The surface this nanobody covers, on a cupin domain-containing protein from Nocardia, combines loops near the target's N-terminus with neighboring strands. Nonpolar side chains lie there alongside arginines and acidic residues, and all three of the binder's CDR loops make contact. Every structure and binding outcome here is a computer prediction, with nothing measured at the bench.

Target sequence: MKENLMYLEPKQAKVIFPPDIFTGLGWIDFIYRGRELSQARLNTLLFSPGSRTAWHCIGLGQTLHVTEGSGLVVARDEFVIPVRTGDTVRISPGEEYWQGAMPDSFVSMLALWEGDEVVVGEHIPDAEYAAAVSVARRLPAG

Starting nanobody, our first lead: QVQLVESGGGLVQVGGSLRLSCVVSGSVNNLVYIGWYRQAPGKRREMVADIFGETDTSYAGSVKGRFTISRDNAKKTSYLQMNNVKPEDTGVYYCRLEIGRPYWGQGTQVTVSS

Computed backbone of the complex, before any changes:
Amino acid sequence: MKENLMYLEPKQAKVIFPPDIFTGLGWIDFIYRGRELSQARLNTLLFSPGSRTAWHCIGLGQTLHVTEGSGLVVARDEFVIPVRTGDTVRISPGEEYWQGAMPDSFVSMLALWEGDEVVVGEHIPDAEYAAAVSVARRLPAG
Amino acid sequence: QVQLVESGGGLVQVGGSLRLSCVVSGSVNNLVYIGWYRQAPGKRREMVADIFGETDTSYAGSVKGRFTISRDNAKKTSYLQMNNVKPEDTGVYYCRLEIGRPYWGQGTQVTVSS
């Protein structure tokens, strides 16, 4: 039995975030989905200004790496992390969070996680989003 | 909002063929990652086939060479062509679409009779 040493993965069309898990306009680029022994999942997420996910939880956690722009990652109890190009946020297994773009910027993030366990909660209303943005703007850079 | 509806199940004789369809509705522009799972009585749901993009397909060993997955993005539909069916193929077949989270259909029953 023979196998290729490496593979060029085909480019995929961008997929629009479904409204039941997202507010505003955003896109998912599927990069990689492991099979058989690998459970790795890798996507690029692109957020238009002001857009954001619903609350969600990934069973084994997730790593978000910002490749371009400005955004925020928000956990329970008003824990707000402003992010920009080059920042990496690691979300622990079982933590609830949402992420999105700042009101005046797109943000692009690599999203890496494992497995298929995803639980989605409520959308982030405009007032709650605005409050989180206010918190993010008062925090020191970095 | 995003809804998946399977159809095409039914009674089929051993060695016969059947084509299942999964129609996706709602705000979905592309079925980049879609697949088929099945659940036999008394067993856990198992992957049968999936397709990533246009041509990247994977099959469970038990169906390889007999089943073919495809999709038609214009129709928002995935198909599972089941050929040379066996009694162990009996079960409820579900389609699964992945976009930020998994979406499942309600399932369609396939029963293979002798």

Residues are numbered sequentially along each chain, without an antibody numbering scheme.

## Asn29Trp

In CDR1, the binder's Asn29 hydrogen-bonds to the target's backbone at Lys14 and Ile16, and rests against Ile16. Is Asn29Trp an improvement or a regression relative to the current lead?

Prediction: Neither; it performs on par. Tryptophan keeps the Ile16 contact but gives up the hydrogen bonds. Its broad ring may compensate, as may new contacts between the binder's Phe52 and the target's Tyr32 and Arg33. The lead keeps asparagine.

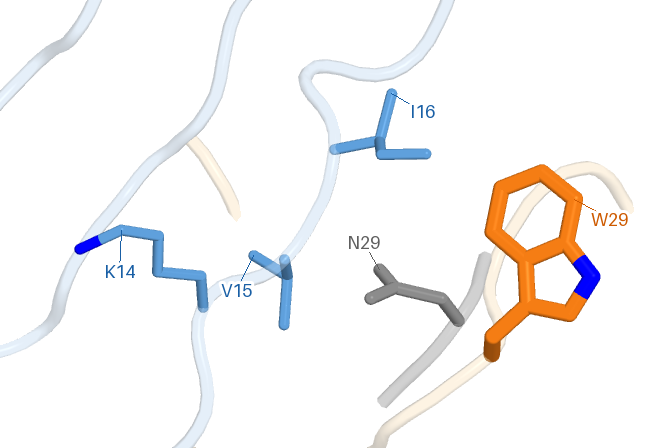
Asn29Trp near target Lys14, Val15 and Ile16, with the old side chain gray, the new one orange and target residues blue. The close-ups each come from a single predicted structure, whose polar contacts are dashed; the discussion ignores those that don't recur across predictions.

## Arg101Trp

The binder's Arg101, in CDR3, lies against the target's Ile21 and Val120. Would Arg101Trp be expected to raise or lower binding?

Prediction: Neither; binding likely stays the same. Tryptophan keeps those neighbors and adds the target's Phe17, Thr53, His56 and Val118. The contacts don't explain why this wider reach brings no benefit, and the mutation is set aside.

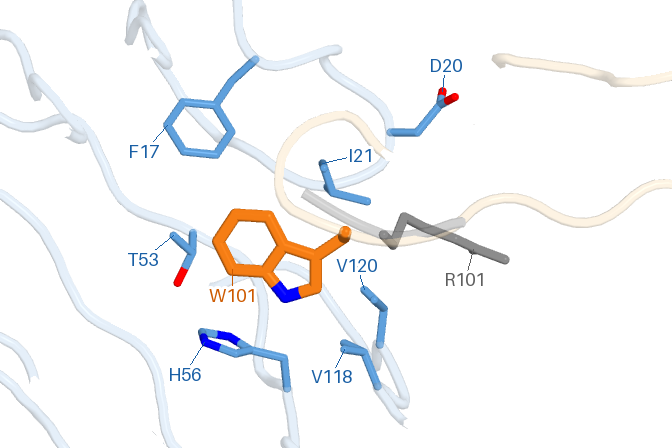
Arg101Trp among target Phe17, Ile21, Thr53, His56, Val118 and Val120.

## Asn29Phe

This candidate replaces the binder's Asn29, with its hydrogen bonds to the target's Lys14 and Ile16, with phenylalanine. What does Asn29Phe do to binding?

Prediction: It weakens binding. The ring cannot form those bonds and finds no stable contact with the target. Unlike tryptophan, it does not even stay against Ile16, so it probably offers little in exchange.

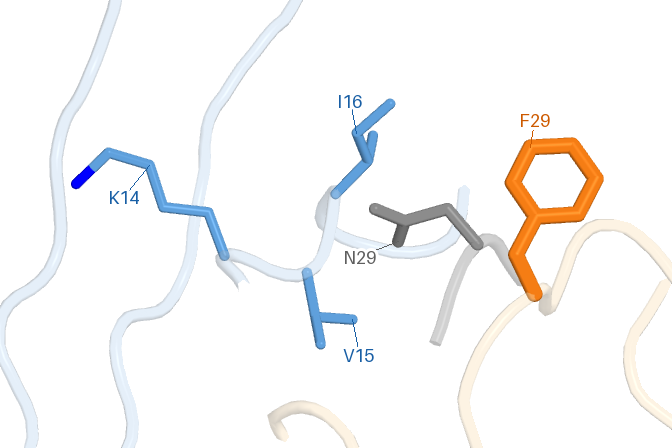
Asn29Phe beside target Lys14, Val15 and Ile16.

## Asn29Leu

Leucine is close in size to the binder's Asn29, but lacks the amide that engages the target's backbone at Lys14 and Ile16. Which binds more tightly, the Asn29Leu candidate or the current lead?

Prediction: The current lead. Leucine touches Ile16, but the hydrogen bonds go, as does a salt bridge from the binder's Glu98 to the target's Arg33. Losing the amide seems to carry a cost that only tryptophan offsets, for reasons the contacts leave unclear. Asn29 stays.

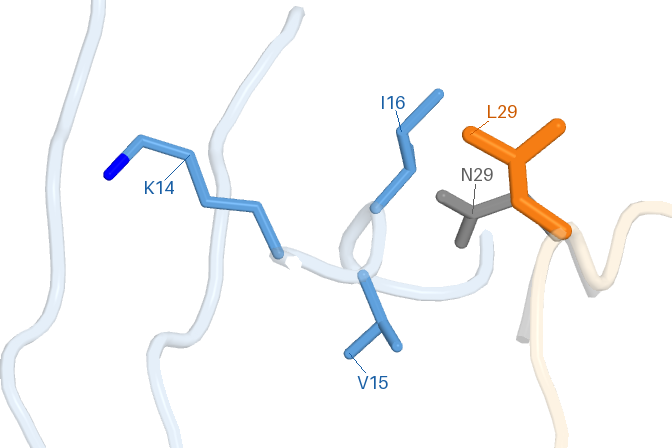
Asn29Leu next to target Lys14, Val15 and Ile16.

## Gly53Leu

In CDR2, the binder's Gly53 only grazes the target's Gln12. If the current lead acquires Gly53Leu, which way does binding move?

Prediction: Upward, most likely. Leucine settles against the target's Glu9 and Phe30, plausibly covering nonpolar surface that glycine leaves open. The binder's Phe52 trades the target's Gln12 for Ile31 and Tyr32, and the binder's Asp56 no longer sits near the like charge of Glu9. This candidate becomes the lead.

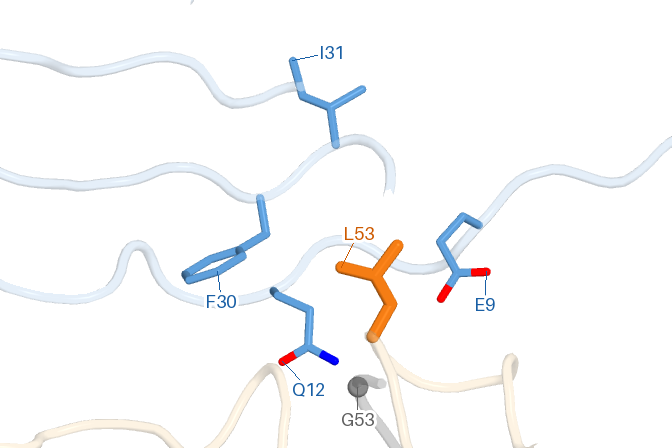
Gly53Leu with target Glu9, Gln12, Phe30 and Ile31.

## Gly100Tyr

The binder's Gly100, in CDR3, makes only glancing contact with the target's Ile21, Ile28 and Val118. Is binding gained or reduced with Gly100Tyr?

Prediction: Gained. Tyrosine nestles among the target's Ile21, Phe22, Leu45, His56 and Trp113, and hydrogen-bonds to the target's His56, Gln62 and Gln99. This looks like a pocket with greasy walls and a polar patch, well suited to an aromatic ring tipped with a hydroxyl. Tyr100 joins Leu53 in the lead.

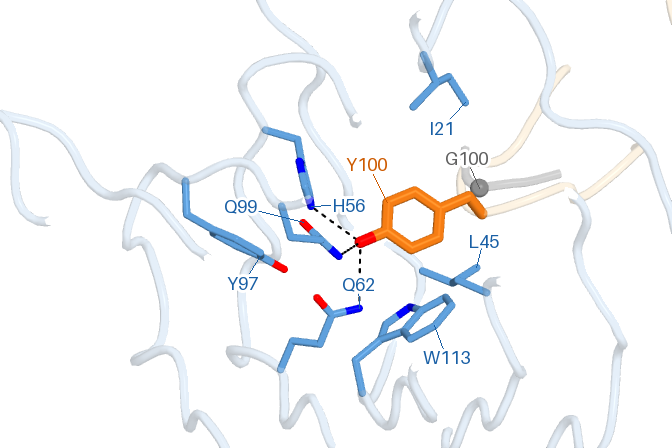
Gly100Tyr amid target Ile21, Leu45, His56, Gln62, Tyr97, Gln99 and Trp113.

## Ser58Ala

The binder's Ser58, in CDR2, leans on the target's Arg35. Does Ser58Ala improve on the current lead or fall behind it?

Prediction: Neither; the two are level. Alanine maintains the Arg35 contact, suggesting that serine's hydroxyl contributes little. The lead is unchanged.

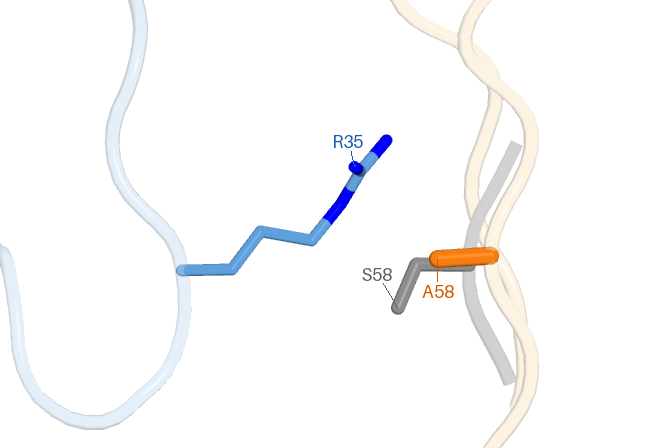
Ser58Ala beside target Arg35.

## Phe52Lys

The binder's Phe52, also in CDR2, now lies along the target's Phe30, Ile31, Tyr32 and Arg33. Should Phe52Lys raise or lower binding?

Prediction: Lower it, most likely. Lysine retains only Arg33, and the binder's Asp50 loses its salt bridges to the target's Arg33 and Arg35. A flexible chain probably covers this stretch less well than a flat ring, and a positive charge near arginines may add to the cost. Phe52 stays.

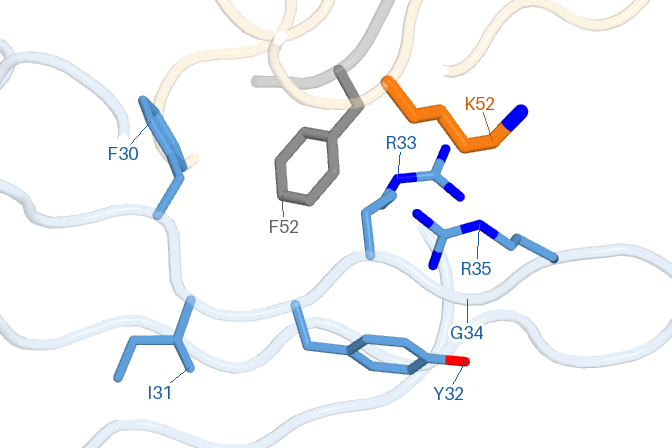
Phe52Lys along the target stretch from Phe30 to Arg35.

## Asp50Glu

The binder's Asp50, in CDR2, forms salt bridges with the target's Arg33 and Arg35. Glutamate carries the same charge on a longer arm. How does Asp50Glu affect binding?

Prediction: It weakens binding. Glutamate pairs with Arg33 alone, while the binder's Phe52 slips off the target's Phe30, and Asn30 and Val32 in the binder's CDR1 also lose contacts. The extra length may nudge the surrounding interface out of place, so aspartate is retained.

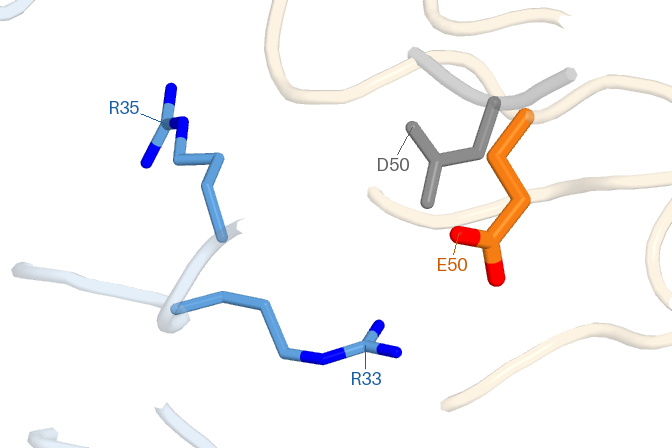
Asp50Glu with target Arg33 and Arg35.

## Tyr33Trp

In CDR1, the binder's Tyr33 rests against the target's Arg33. Which holds the target more tightly, the Tyr33Trp candidate or the current lead?

Prediction: The Tyr33Trp candidate. Tryptophan spans the target's Phe30, Arg33 and Arg41, and its larger ring system likely suits both an aromatic neighbor and arginine's flat, charged tip. The binder's Asp56 gains a salt bridge to Arg33, while the binder's Asp50 and Ser58 pull away from the target's Arg35. Trp33 is carried forward with Leu53 and Tyr100.

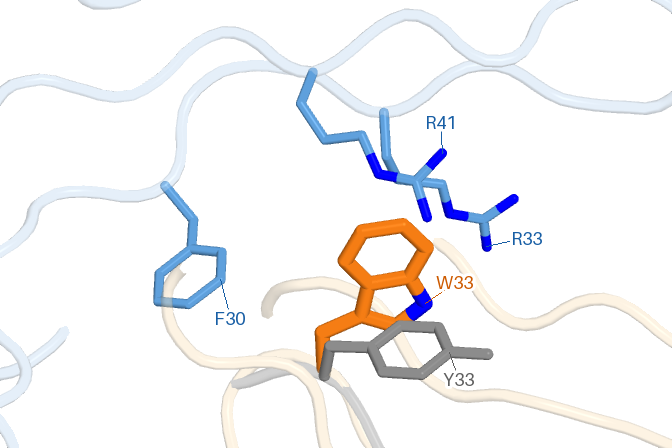
Tyr33Trp with target Phe30, Arg33 and Arg41.

## Ser27Trp

The binder's Ser27, in CDR1, touches the target's Pro19. With Ser27Trp added to the current lead, where does binding go?

Prediction: Probably nowhere; it stays flat. Tryptophan extends the contact to the target's Ile16 and Pro18, but the binder's Tyr100 loses its hydrogen bond to the target's Gln99. The gain and loss may cancel, and the lead keeps serine.

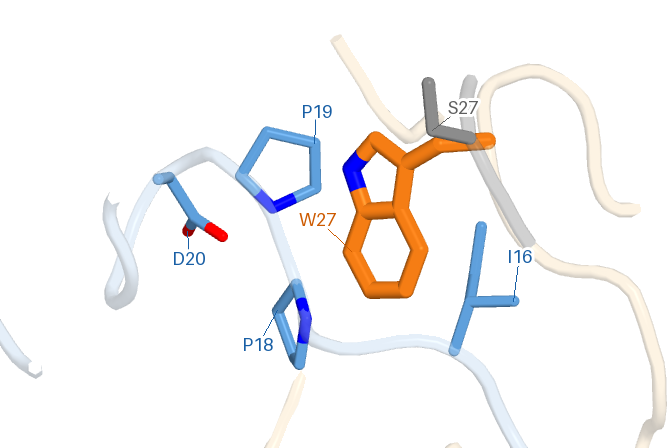
Ser27Trp near target Ile16, Pro18, Pro19 and Asp20.

## Phe52Pro

Here the binder's Phe52, which covers the target from Phe30 to Arg33, gives way to proline's small, rigid ring. Does Phe52Pro gain binding or lose it?

Prediction: It loses binding. Proline merely brushes the target's Arg33 and Arg35, and the binder's Glu54 and Thr55 lose backbone hydrogen bonds to the target's Glu9. The missing aromatic surface is a likely cause, perhaps compounded by proline's constraint on the loop. The candidate is dropped.

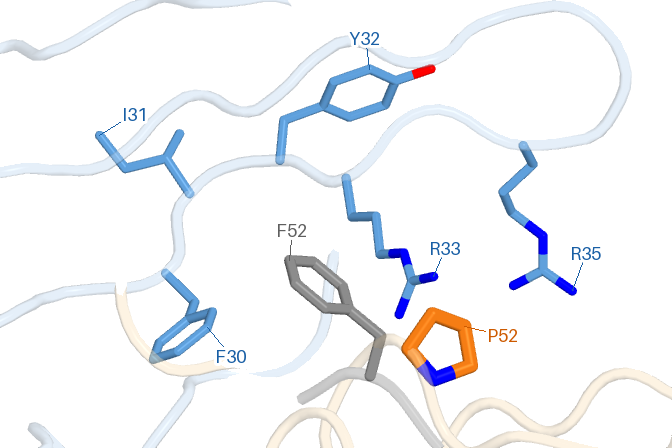
Phe52Pro facing target Phe30, Ile31, Tyr32, Arg33 and Arg35.

## Phe52Ala

Alanine trims the binder's Phe52 to a methyl group, removing the ring that meets the target's Phe30 through Arg33. Is Phe52Ala a step forward or back from the current lead?

Prediction: A step back. Alanine hardly reaches the target's Arg33 and Arg35, and the same backbone bonds to the target's Glu9 disappear. Since this happens without proline's rigidity or lysine's charge, the ring itself appears to matter, possibly also by positioning CDR2. The lead stands.

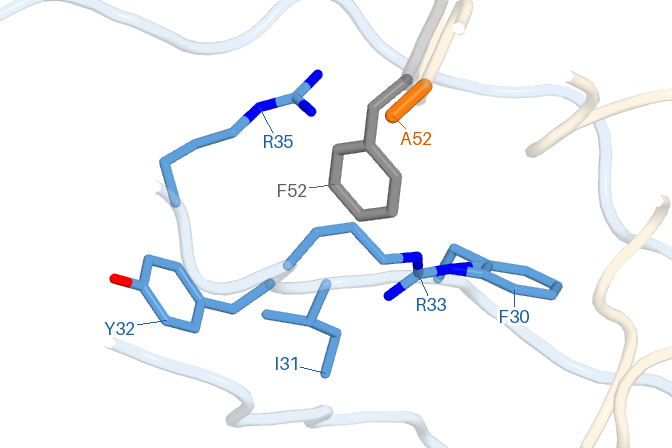
Phe52Ala opposite target Phe30, Ile31, Tyr32, Arg33 and Arg35.

## Phe52Val

Valine offers a branched, nonpolar alternative to the binder's Phe52 and its contacts with the target's Phe30 through Arg33. Would Phe52Val push binding up or down?

Prediction: Down, most likely. Valine holds on to Arg33 only. The binder's Asp50 and Asp56 regain bonds to the target's Arg35, though Asp56 loses its salt bridge to Arg33. Being hydrophobic is apparently not enough without phenylalanine's reach and flat face, so Phe52 remains.

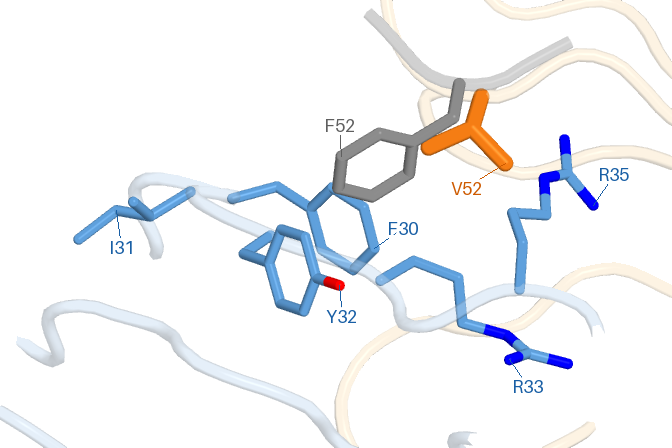
Phe52Val alongside target Phe30, Ile31, Tyr32, Arg33 and Arg35.

## Thr57His

The binder's Thr57, in CDR2, has only marginal contact with the target's Arg35. What effect does Thr57His have on binding?

Prediction: Nothing notable; binding holds steady. Histidine is just as loosely engaged with Arg35, so this position probably lies too far toward the edge to matter much. The lead keeps threonine.

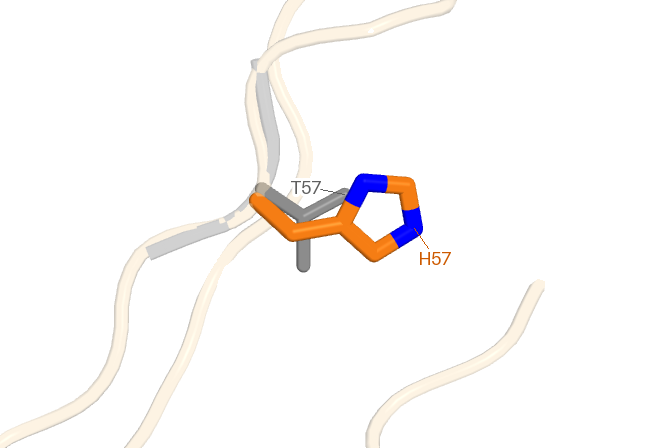
Thr57His, with no target residue close enough to be drawn.

## Ser58Asn

In the current lead, the binder's Ser58 just skims the target's Arg33 and Arg35. Which binds more tightly, the Ser58Asn candidate or the lead?

Prediction: Neither; they look equivalent. Asparagine rests against Arg35 and hydrogen-bonds to it, and the backbone of the binder's Thr57 bonds to it too. Such bonds at the rim may do little more than replace bonds to water. The mutation is not adopted.

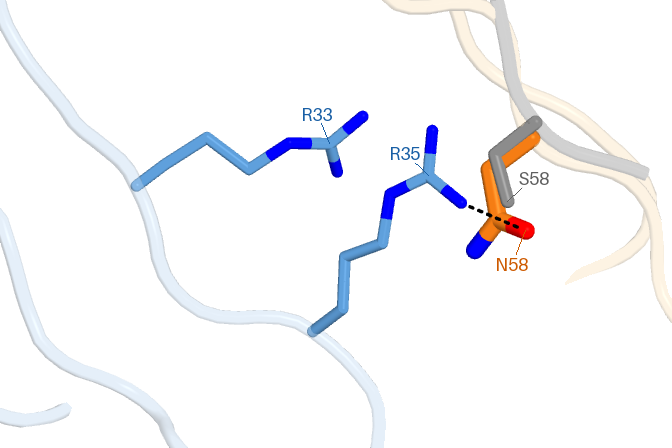
Ser58Asn near target Arg33 and Arg35.

## Ser58Gly

Glycine removes the side chain of the binder's Ser58, which lightly touches the target's Arg33 and Arg35. If the lead takes on Ser58Gly, which way does binding shift?

Prediction: Probably neither way. Glycine remains in faint contact with Arg35, and the binder's Asp50 recovers its salt bridge to that residue. With alanine, asparagine and glycine all neutral, little seems to depend on this side chain. Serine stays.

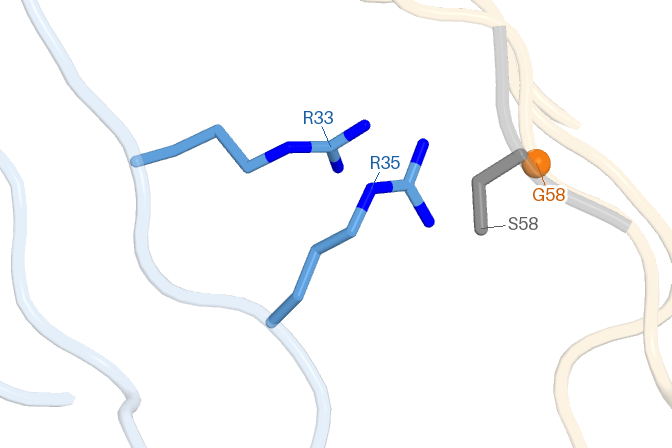
Ser58Gly with target Arg33 and Arg35.

## Arg101Leu

The binder's Arg101 now forms a salt bridge with the target's Asp20 and lies against the target's Ile21 and Val118. Is binding gained or reduced with Arg101Leu?

Prediction: Reduced. Leucine keeps the nonpolar contacts and adds the target's Val120, but the salt bridge is gone, and the binder's Pro102 leaves the target's Asp116. Losing the charge pair is a plausible cause. Tryptophan was tolerated here, but it covered more surface and was tried in a lead without that bridge. Arginine is kept.

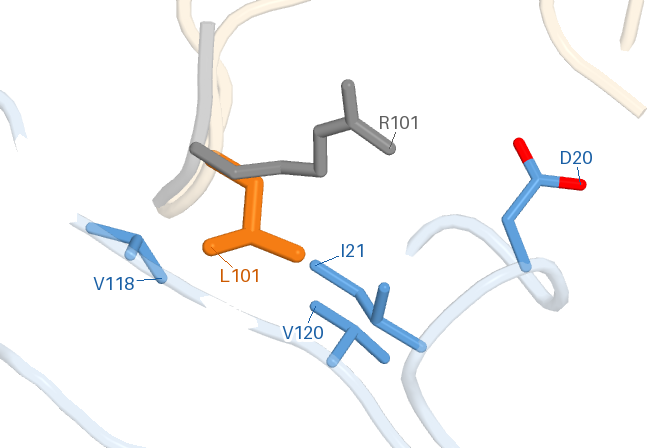
Arg101Leu near target Asp20, Ile21, Val118 and Val120.

## What this target wants

The best design overall combines Tyr33Trp, Gly53Leu and Gly100Tyr. It is predicted to bind far better than the starting nanobody, with a confidently modelled interface.

Final sequence: QVQLVESGGGLVQVGGSLRLSCVVSGSVNNLVWIGWYRQAPGKRREMVADIFLETDTSYAGSVKGRFTISRDNAKKTSYLQMNNVKPEDTGVYYCRLEIYRPYWGQGTQVTVSS

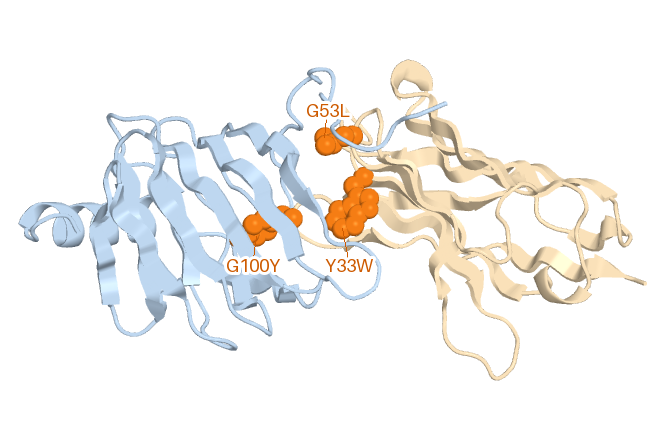
The final complex, with the target pale blue, the binder pale orange and the side chains that differ from the start as orange spheres.

The predictions favor filling two sites that the starting binder leaves open with its glycines. In CDR3, Tyr100 supplies a ring for the target's pocket around Ile21, Phe22, Leu45 and Trp113, plus hydrogen bonds to its His56, Gln62 and Gln99. In CDR2, Leu53 supplies a nonpolar side chain beside the target's Phe30. The binder's Trp33 and Phe52 also meet Phe30, and both positions favor a broad aromatic face that extends to the target's Arg33.

Around these anchors, the predictions favor keeping well-placed polar groups on the binder: Asn29 for the target's backbone at Lys14 and Ile16, the short acid Asp50 for its Arg33, and Arg101 for its Asp20. They argue against a small or positively charged replacement for the binder's Phe52, a longer acid at position 50, phenylalanine or leucine at 29, and leucine at 101. Binder positions 27, 57 and 58 tolerate the mutations tried, but extra contacts with the target's Pro18 loop or Arg35 bring no predicted gain.